The target is a rubrerythrin diiron-binding domain-containing protein from Eubacteriales: MPAKKRVQLIKAQQGELDAVIVYRRLAEAVDDKTSKKTFLRIAADEGKHASILKKYTNETLQARNFKAIVVTNLYKILGSRFTLKLLEKGELKAVEGYSQLVSDFPSIGDIIRDEAIHANLLKKM

The starting binder is a nanobody (VHH) of 118 residues: QWQLVESGGGLVQAGGSLRLSCTASGFTIDDYYFGWYRQTAGNEREWVAFITDDGLTFYADSVKGRFTISRDNAKNTVYLQMNSLKPEDTAVYYCAAETDEEDSPQHWGQGTPVTVSS

Computed backbone of the complex, before any changes:
């Protein structure tokens, strides 16, 4: 595996683990039961994505709280509309990054499919 | 019964074009997301392109700018327009459908072979 590709996969794996915490904290912060269910579903999917990437990297990483704290505070201060748009764009940017990797790492196709679905779910919220 | 049937594959010279079709029967495609995948012997199936129910499209970098996924809900069909074909595009191409509530595709086609000769 080329070193550049390995670094991209490790960064992606870390991002997926951090995203689990982001969506779990958002689920705690919202009152709406439908939004809470959607965030928890996305969080579970991000955990699955981290496991898929770990198959390629063989690295054990730990989730970090920093992004979750920032995003949750943005939600509280700027409201759901702005934050949901930011999350949607983040999912689409993830697809862009994964699209560079999928030819070499075919299981990433499952991640891309989920990220596209997540972007669409966030858009419709 | 639910079916997806691919067609439009065949033999083409490098630099040529093909249009693959994926026609659904037994269900309407309106609420489904579709992907195209390809597979060579001894290798894992590789994702190529994806289209959401409302028409957003995504591509693997290896095909970006050359391939176009589209849908025609009135014809219950999804297309893959493949331009500027390369020998590396030689594979069996599959379409697959899923809803936004599923973890994986629910319906797969049988595949259509594409051979790109130099």
């Amino acid at each position: 595996m080329p070193a550049k590709k390995r670094v991209q996969l490790i960064k992606a794996q870390q991002g997926e683990l951090d995203a689990v915490i982001v969506y779990r904290r958002l689920a705690e912060a919202v009152d709406d039961k439908t939004s809470k269910k959607t965030f928890l579903r996305i969080a579970a999917d991000e955990g699955k994505h981290a496991s898929i990437l770990k198959k390629y990297t063989n690295e054990t990483l730990q989730a970090r709280n920093f992004k979750a704290i920032v995003v949750t505070n943005l939600y509280k201060i700027l409201g759901s509309r702005f934050t949901l748009k930011l999350l949607e764009k983040g999912e689409l940017k993830a697809v862009e990054g994964y699209s560079q990797l999928v030819s070499d790492f075919p299981s990433i196709g499952d991640i891309i499919r989920d990220e596209a679905i997540h972007a669409n779910l966030l858009k419709k919220m | 019964q639910w079916q997806l049937v691919e067609s439009g594959g065949g033999l083409v010279q490098a630099g040529g074009s093909l249009r693959l079709s994926c026609t659904a029967s037994g269900f309407t495609i309106d609420d489904y997301y579709f992907g195209w995948y390809r597979q060579t012997a001894g290798n894992e199936r590789e994702w190529v392109a994806f289209i959401t129910d409302d028409g957003l499209t995504f591509y693997a970098d290896s095909v970006k700018g050359r391939f176009t996924i589209s849908r025609d809900n009135a014809k219950n069909t999804v297309y893959l327009q493949m331009n500027s074909l390369k020998p590396e595009d030689t594979a069996v191409y599959y379409c697959a459908a899923e809803t936004d509530e599923e973890d994986s595709p629910q319906h797969w086609g049988q595949g259509t072979p594409v051979t790109v000769s130099s």

The site lies on the target's helices. It includes basic side chains (Arg41, Lys48, Arg113, Lys123, Lys124), nonpolar ones such as Leu92, Val95, Ala116, Ile117 and Leu121, and polar or acidic ones such as Glu88, Ser99, Ser103 and Asn120. Numbering is sequential along each chain and follows no antibody scheme.

All structures and effects on binding here are computed, not measured. Each step makes one or more swaps in the parent sequence, meaning the best design so far. The starting nanobody cannot be placed on the target with confidence.

What is modeled in the first step is Tyr59 to Gln, in the binder's CDR2, and it appears to impair binding. An aromatic ring gives way to a flexible amide, but neither version has a reliable pose, so contacts cannot explain the loss. Tyr59 stays.

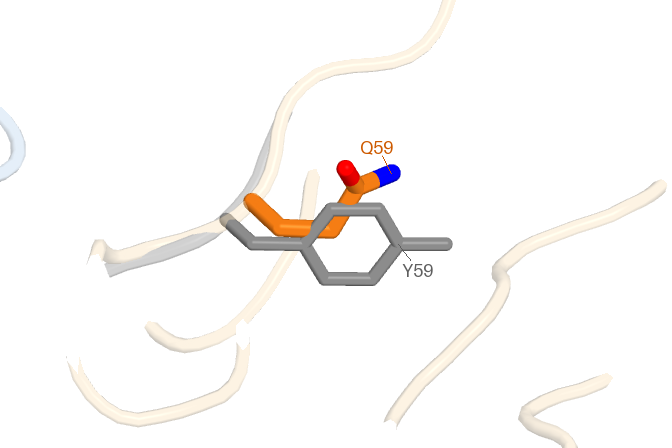
Tyr59 to Gln, with the old side chain gray and the new one orange; target residues, blue in close-ups, are too distant to appear here. In every panel, a dashed line is a polar contact in that particular model; the text follows the consensus of the predictions, so the two can differ.

With Tyr33 to Gln, in CDR1, predicted affinity declines relative to the parent sequence. Glutamine can still form hydrogen bonds but lacks the broad packing face of tyrosine. That may matter, although the complex remains too uncertain to tell, and the swap is dropped.

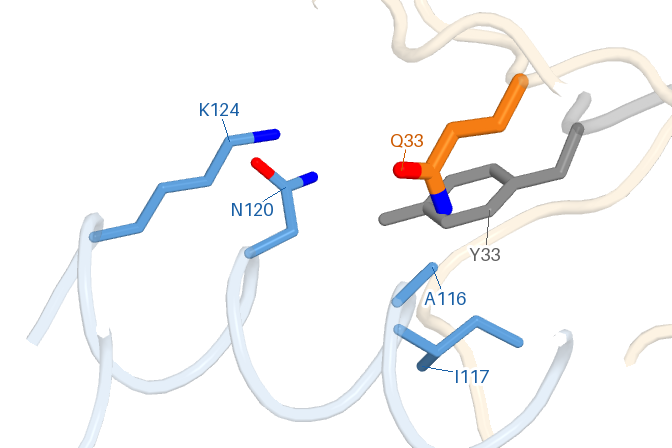
Tyr33 to Gln, with target Ala116, Ile117, Asn120 and Lys124.

Carrying Asp54 to Tyr in CDR2, the binder is expected to bind worse than the parent sequence. Trading a small acid for a bulky neutral ring could be unhelpful at a site with so many basic residues, but there is again no dependable pose to check this against. Asp54 is retained.

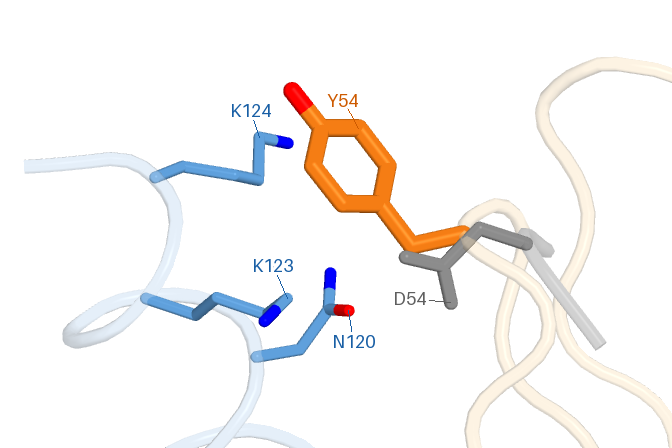
Asp54 to Tyr, with target Asn120, Lys123 and Lys124.

The model says that Glu102 to Pro, in CDR3, greatly strengthens the interface. The nanobody now takes a defined position, with Pro102 resting against the target's Arg41. Proline restricts the backbone and removes one charge from a run of four acidic residues, and either effect might help this loop settle on the target. The variant becomes the parent sequence.

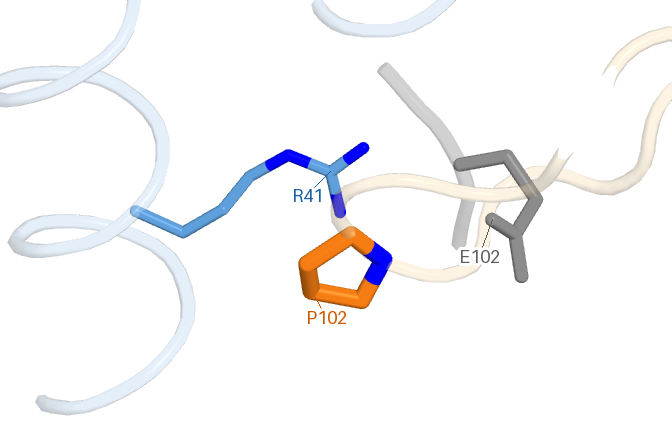
Glu102 to Pro, beside target Arg41.

The variant combining Tyr33 to Arg with Tyr59 to Phe, modeled with the target, is seemingly a far weaker binder. In the parent sequence, Tyr33 lies against target Ile117 and Asn120 and hydrogen-bonds to the latter, while Tyr59 has a backbone hydrogen bond to target Ser99. After the swaps, the pose becomes uncertain.

Phenylalanine should be able to keep a backbone bond, so suspicion falls on the arginine, which replaces a packed ring with a positive charge near target lysines. This step does not separate the two swaps, and neither is kept.

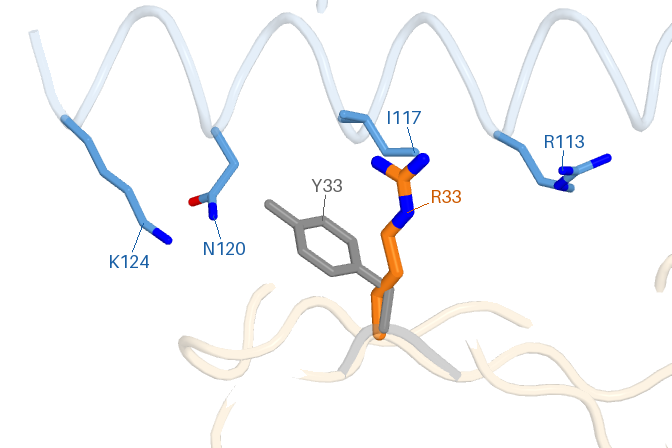
Tyr33 to Arg, laid onto the earlier design's pose, with target Arg113, Ile117, Asn120 and Lys124.

Next comes Gly55 to Ser in CDR2, which appears to leave modeled binding unaffected. Neither residue makes a lasting contact with the target. The loop seems to accept a small side chain without profiting from it, so the parent sequence keeps glycine.

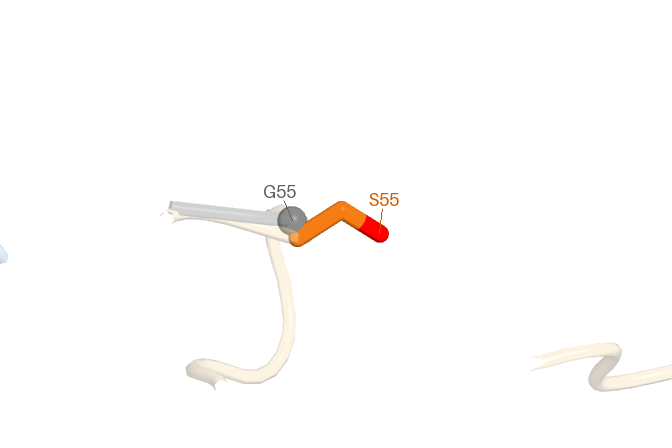
Gly55 to Ser, with no target residue near enough to draw.

With Thr52 to Phe in CDR2 and Asp100 to Lys in CDR3, computed affinity falls far below that of the parent sequence. Thr52 had only grazed target Asn120, while Asp100 had made a backbone hydrogen bond to target Arg41 and leaned on Leu121. The variant has no trustworthy pose. A large ring might crowd position 52, or lysine might be repelled by the target's basic residues, but the blame cannot be divided. Both swaps are discarded.

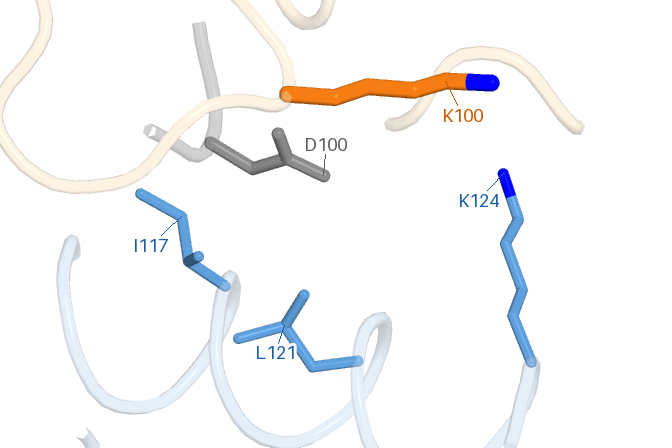
Asp100 to Lys, with target Ile117, Leu121 and Lys124.

Carrying Glu98 to Pro in CDR3, the binder is predicted to bind far worse. Glu98 had packed against target Arg113 and formed a salt bridge with it, and with proline the nanobody no longer docks convincingly. Proline removes the charge, the long side chain and the backbone NH together. Lost packing or a distorted loop base could therefore be responsible, and we should not assume that the salt bridge is the cause. The swap is rejected.

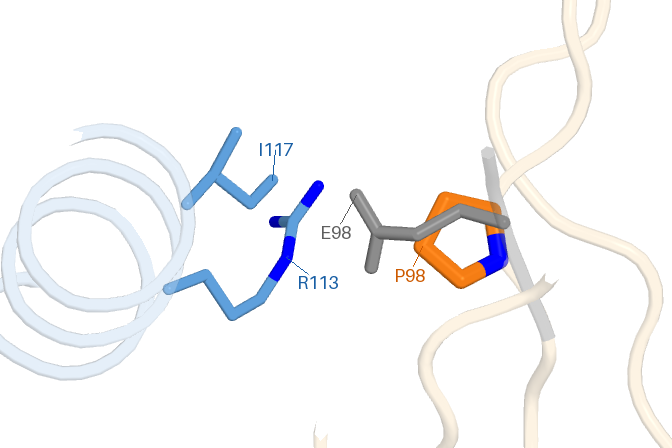
Glu98 to Pro, laid onto the earlier design's pose, with target Arg113 and Ile117.

According to the model, Glu98 to Arg together with Ser104 to Ala, both in CDR3, strengthens the interface. Arg98 gives up the salt bridge and sits near two like charges, the target's Arg41 and Arg113. However, it packs against both Arg113 and Ile117, where glutamate reached only Arg113. The binder's Gln106 loses its own contact with Arg113, and position 104 has no persistent contact as either serine or alanine.

A reasonable inference is that reach and packing count for more than charge at position 98. Alanine could also help through the shape of the loop, so the credit belongs to the pair. Both swaps enter the parent sequence, alongside Pro102.

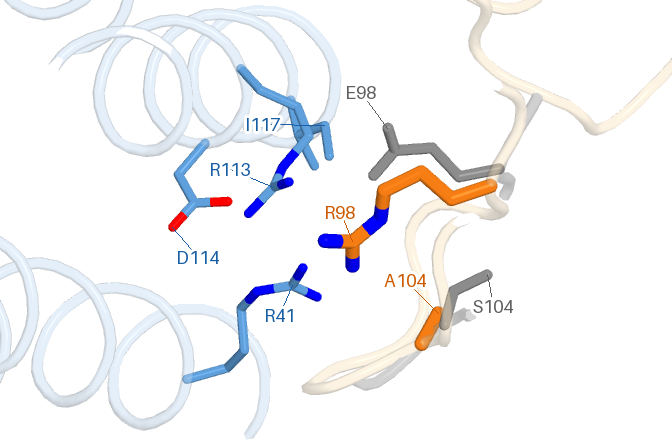
Glu98 to Arg and Ser104 to Ala, with target Arg41, Arg113, Asp114 and Ile117.

Gly55 to Ser, modeled again in this new parent sequence, seemingly makes no difference to binding. The position still has no stable partner on the target, so the changes in CDR3 have apparently given the hydroxyl nothing to do. Glycine remains.

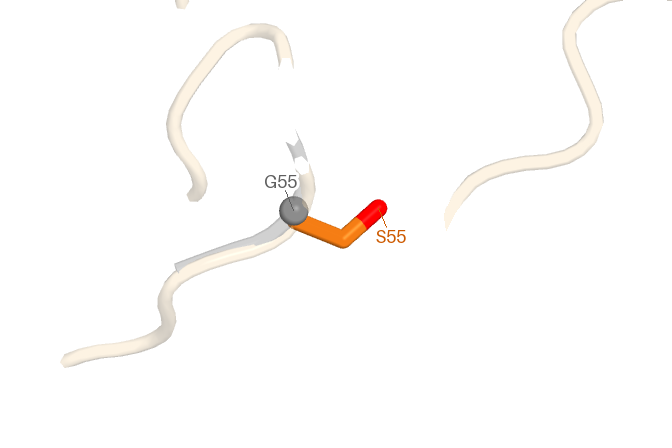
Gly55 to Ser in the updated parent sequence, with no target residue in drawing range.

The following step models Glu101 to Asp in CDR3, and it appears to impair binding severely. The charge is the same, the side chain is one methylene shorter, and both versions merely brush target Arg41. The contacts do not explain so large a loss, although a change in the loop's preferred shape is possible. Glu101 stays.

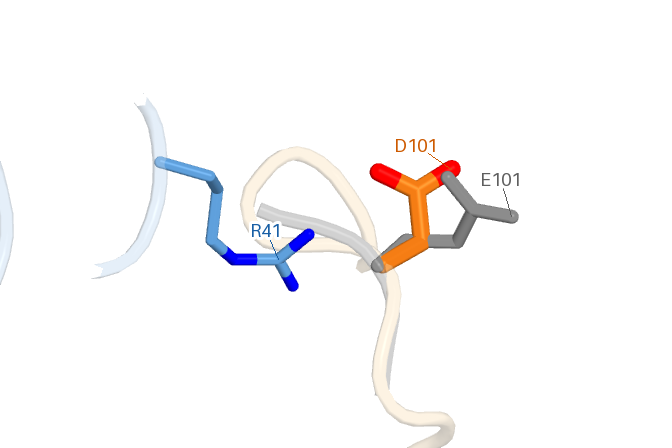
Glu101 to Asp, beside target Arg41.

For Phe58 to Trp in CDR2, predicted affinity declines sharply. Phe58 sits against a nonpolar patch formed by the target's Leu92, Val95 and Ala116, whereas the tryptophan variant cannot be placed reliably. The patch probably suits a single ring, leaving too little room for the larger indole with its polar NH. The parent sequence keeps phenylalanine.

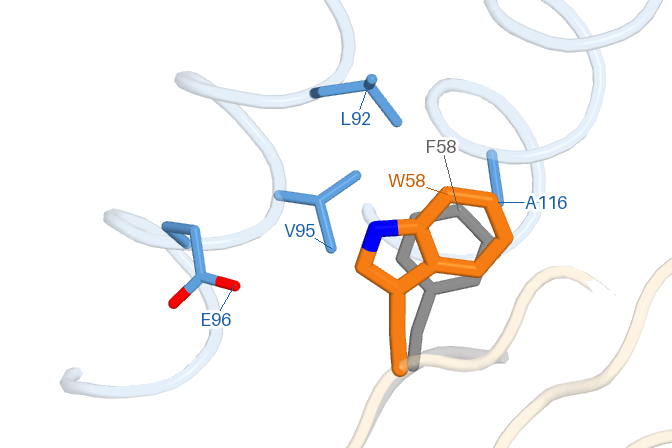
Phe58 to Trp, with target Leu92, Val95, Glu96 and Ala116.

Carrying Leu56 to Arg, also in CDR2, the binder is expected to bind better than the parent sequence. Leucine had made only glancing contact with target Leu92. Arginine packs against that residue, forms a salt bridge with target Glu88 and hydrogen-bonds to target Asn120. Its hydrocarbon stem suits nonpolar surface, while its charged tip can reach polar partners.

These gains seem to outweigh two costs: the like charge of target Lys123 is close by, and the binder's Tyr33 loses its hydrogen bond to Asn120. Arg56 is carried forward.

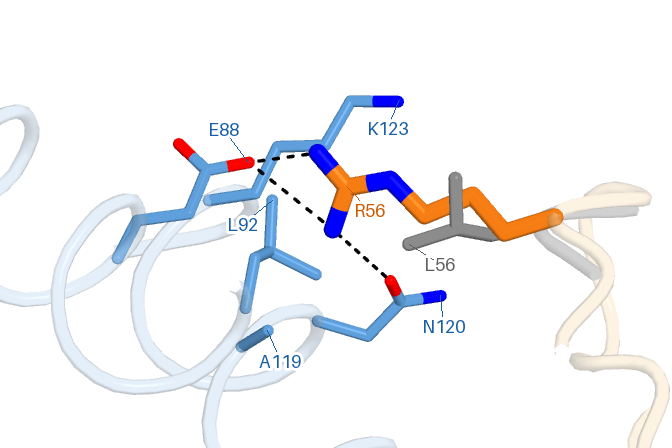
Leu56 to Arg, with target Glu88, Leu92, Ala119, Asn120 and Lys123.

The model says that Pro102 to Glu with Asp103 to Asn, both in CDR3, leaves the interface about as strong as before. Glu102 lies against target Arg41 as proline did. Asn103 loses the salt bridge that aspartate made with target Lys48 and finds no regular partner. Elsewhere, the binder's Asp100 gains a salt bridge with target Lys124, and its Arg98 stops packing against target Arg113.

Proline is thus dispensable in this setting, despite its large earlier effect. Perhaps the intervening swaps now secure the pose, or neutralizing position 103 offsets the restored charge. With no clear gain, the parent sequence keeps Pro102 and Asp103.

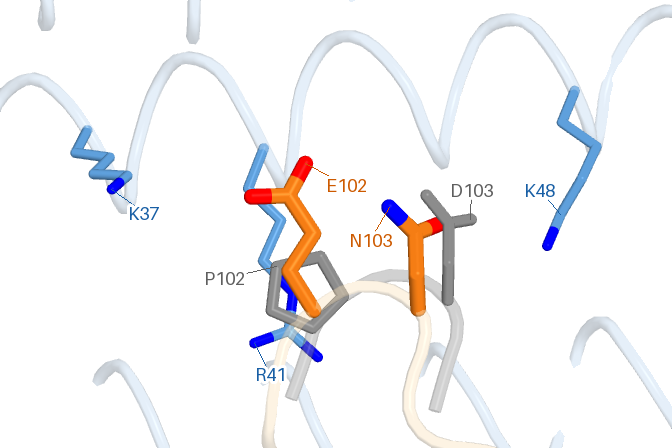
Pro102 to Glu and Asp103 to Asn, with target Lys37, Arg41 and Lys48.

The Tyr33 to Val variant, modeled in the complex, is seemingly a much weaker binder. Valine still meets target Ile117 but no longer reaches Asn120. The effects spread beyond CDR1: the binder's Arg56 loses its hydrogen bond to Asn120, and its Asp100 loses the backbone bond to target Arg41.

Asp100 does gain a salt bridge with target Lys124, and the binder's Arg98 is no longer close to the like charge of Arg41, but these changes do not compensate. The tyrosine ring plausibly helps seat the neighboring loops as well as making its own contacts, and it stays.

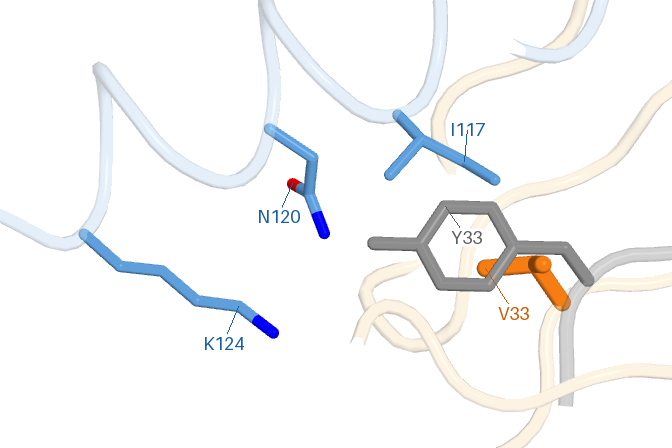
Tyr33 to Val, with target Ile117, Asn120 and Lys124.

Modeling Tyr59 to Asp in CDR2 suggests that binding is essentially unaffected. The backbone hydrogen bond to target Ser99 survives, which may be why such a different side chain is tolerated. Glutamine here was unfavorable in the starting sequence, so the tolerance may not extend to every residue or background. The swap is not adopted.

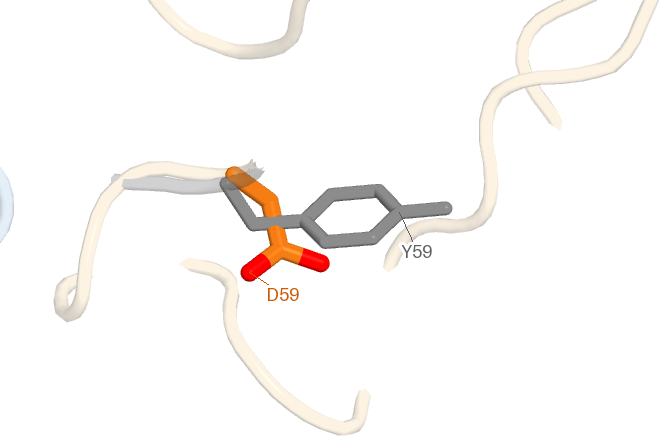
Tyr59 to Asp, with no target residue close enough to show.

With Thr99 to Phe in CDR3, computed affinity drops steeply relative to the parent sequence. Threonine had lightly touched target Ile117, while phenylalanine makes no consistent contact. The binder's Asp100 also loses its packing against target Leu121, and although Tyr33 regains its hydrogen bond to target Asn120, that is not enough. The bulky ring may be rearranging the loop. Thr99 is retained.

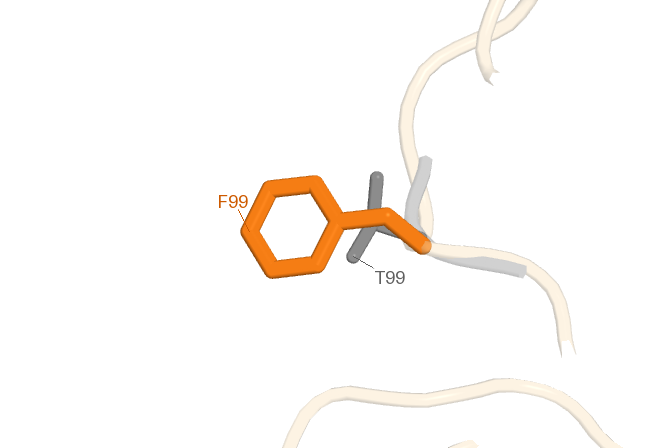
Thr99 to Phe, with no target residue near enough to draw.

The best design overall carries Leu56 to Arg, Glu98 to Arg, Glu102 to Pro and Ser104 to Ala. It has a confidently modeled interface and is predicted to bind far better than the start.

Its sequence is: QWQLVESGGGLVQAGGSLRLSCTASGFTIDDYYFGWYRQTAGNEREWVAFITDDGRTFYADSVKGRFTISRDNAKNTVYLQMNSLKPEDTAVYYCAARTDEPDAPQHWGQGTPVTVSS

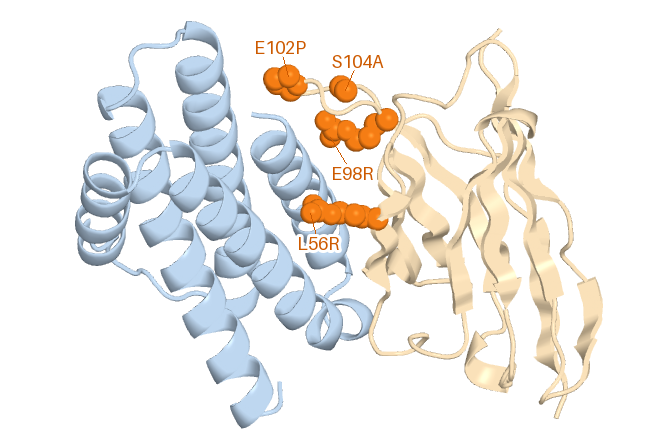
The whole final complex, with the target pale blue, the binder pale orange and the side chains that differ from the start as orange spheres.

Against this target, the predictions favor well-fitted aromatic rings on the helices. The binder's Tyr33 covers target Ile117 and Asn120, and its Phe58 covers Leu92, Val95 and Ala116. Several positions that were never varied extend the modeled interface. Binder Phe50 meets target Arg113 and Ala116, and framework Trp47 meets target Val102, Gly109 and Ile112. Framework Glu44, Glu46, Asp61 and Ser62 line the target stretch from Ser99 to Pro106.

Around these rings, the favored charge depends on the local partner. A long basic side chain at binder position 56 reaches target Glu88, while binder Asp53, Asp54 and Asp103 pair with target Lys124, Lys123 and Lys48 respectively, though the last pairing seems expendable. In CDR3, the predictions favor Arg98 lying along target Arg113 and Ile117, tested only together with Ala104. The same loop holds Asp100 against target Arg41 and Leu121, and Pro102 against Arg41, where glutamate also serves in the later design when accompanied by Asn103.

The predictions argue against removing the ring at binder position 33, enlarging it at 58, or placing tyrosine at 54, proline at 98 or phenylalanine at 99. They also disfavor shortening Glu101 and combining Phe52 with Lys100. Thr99 and Glu101 hardly touch the target, yet both are predicted to be costly to replace in the ways tried, so sparse contact in CDR3 does not make a position free to change.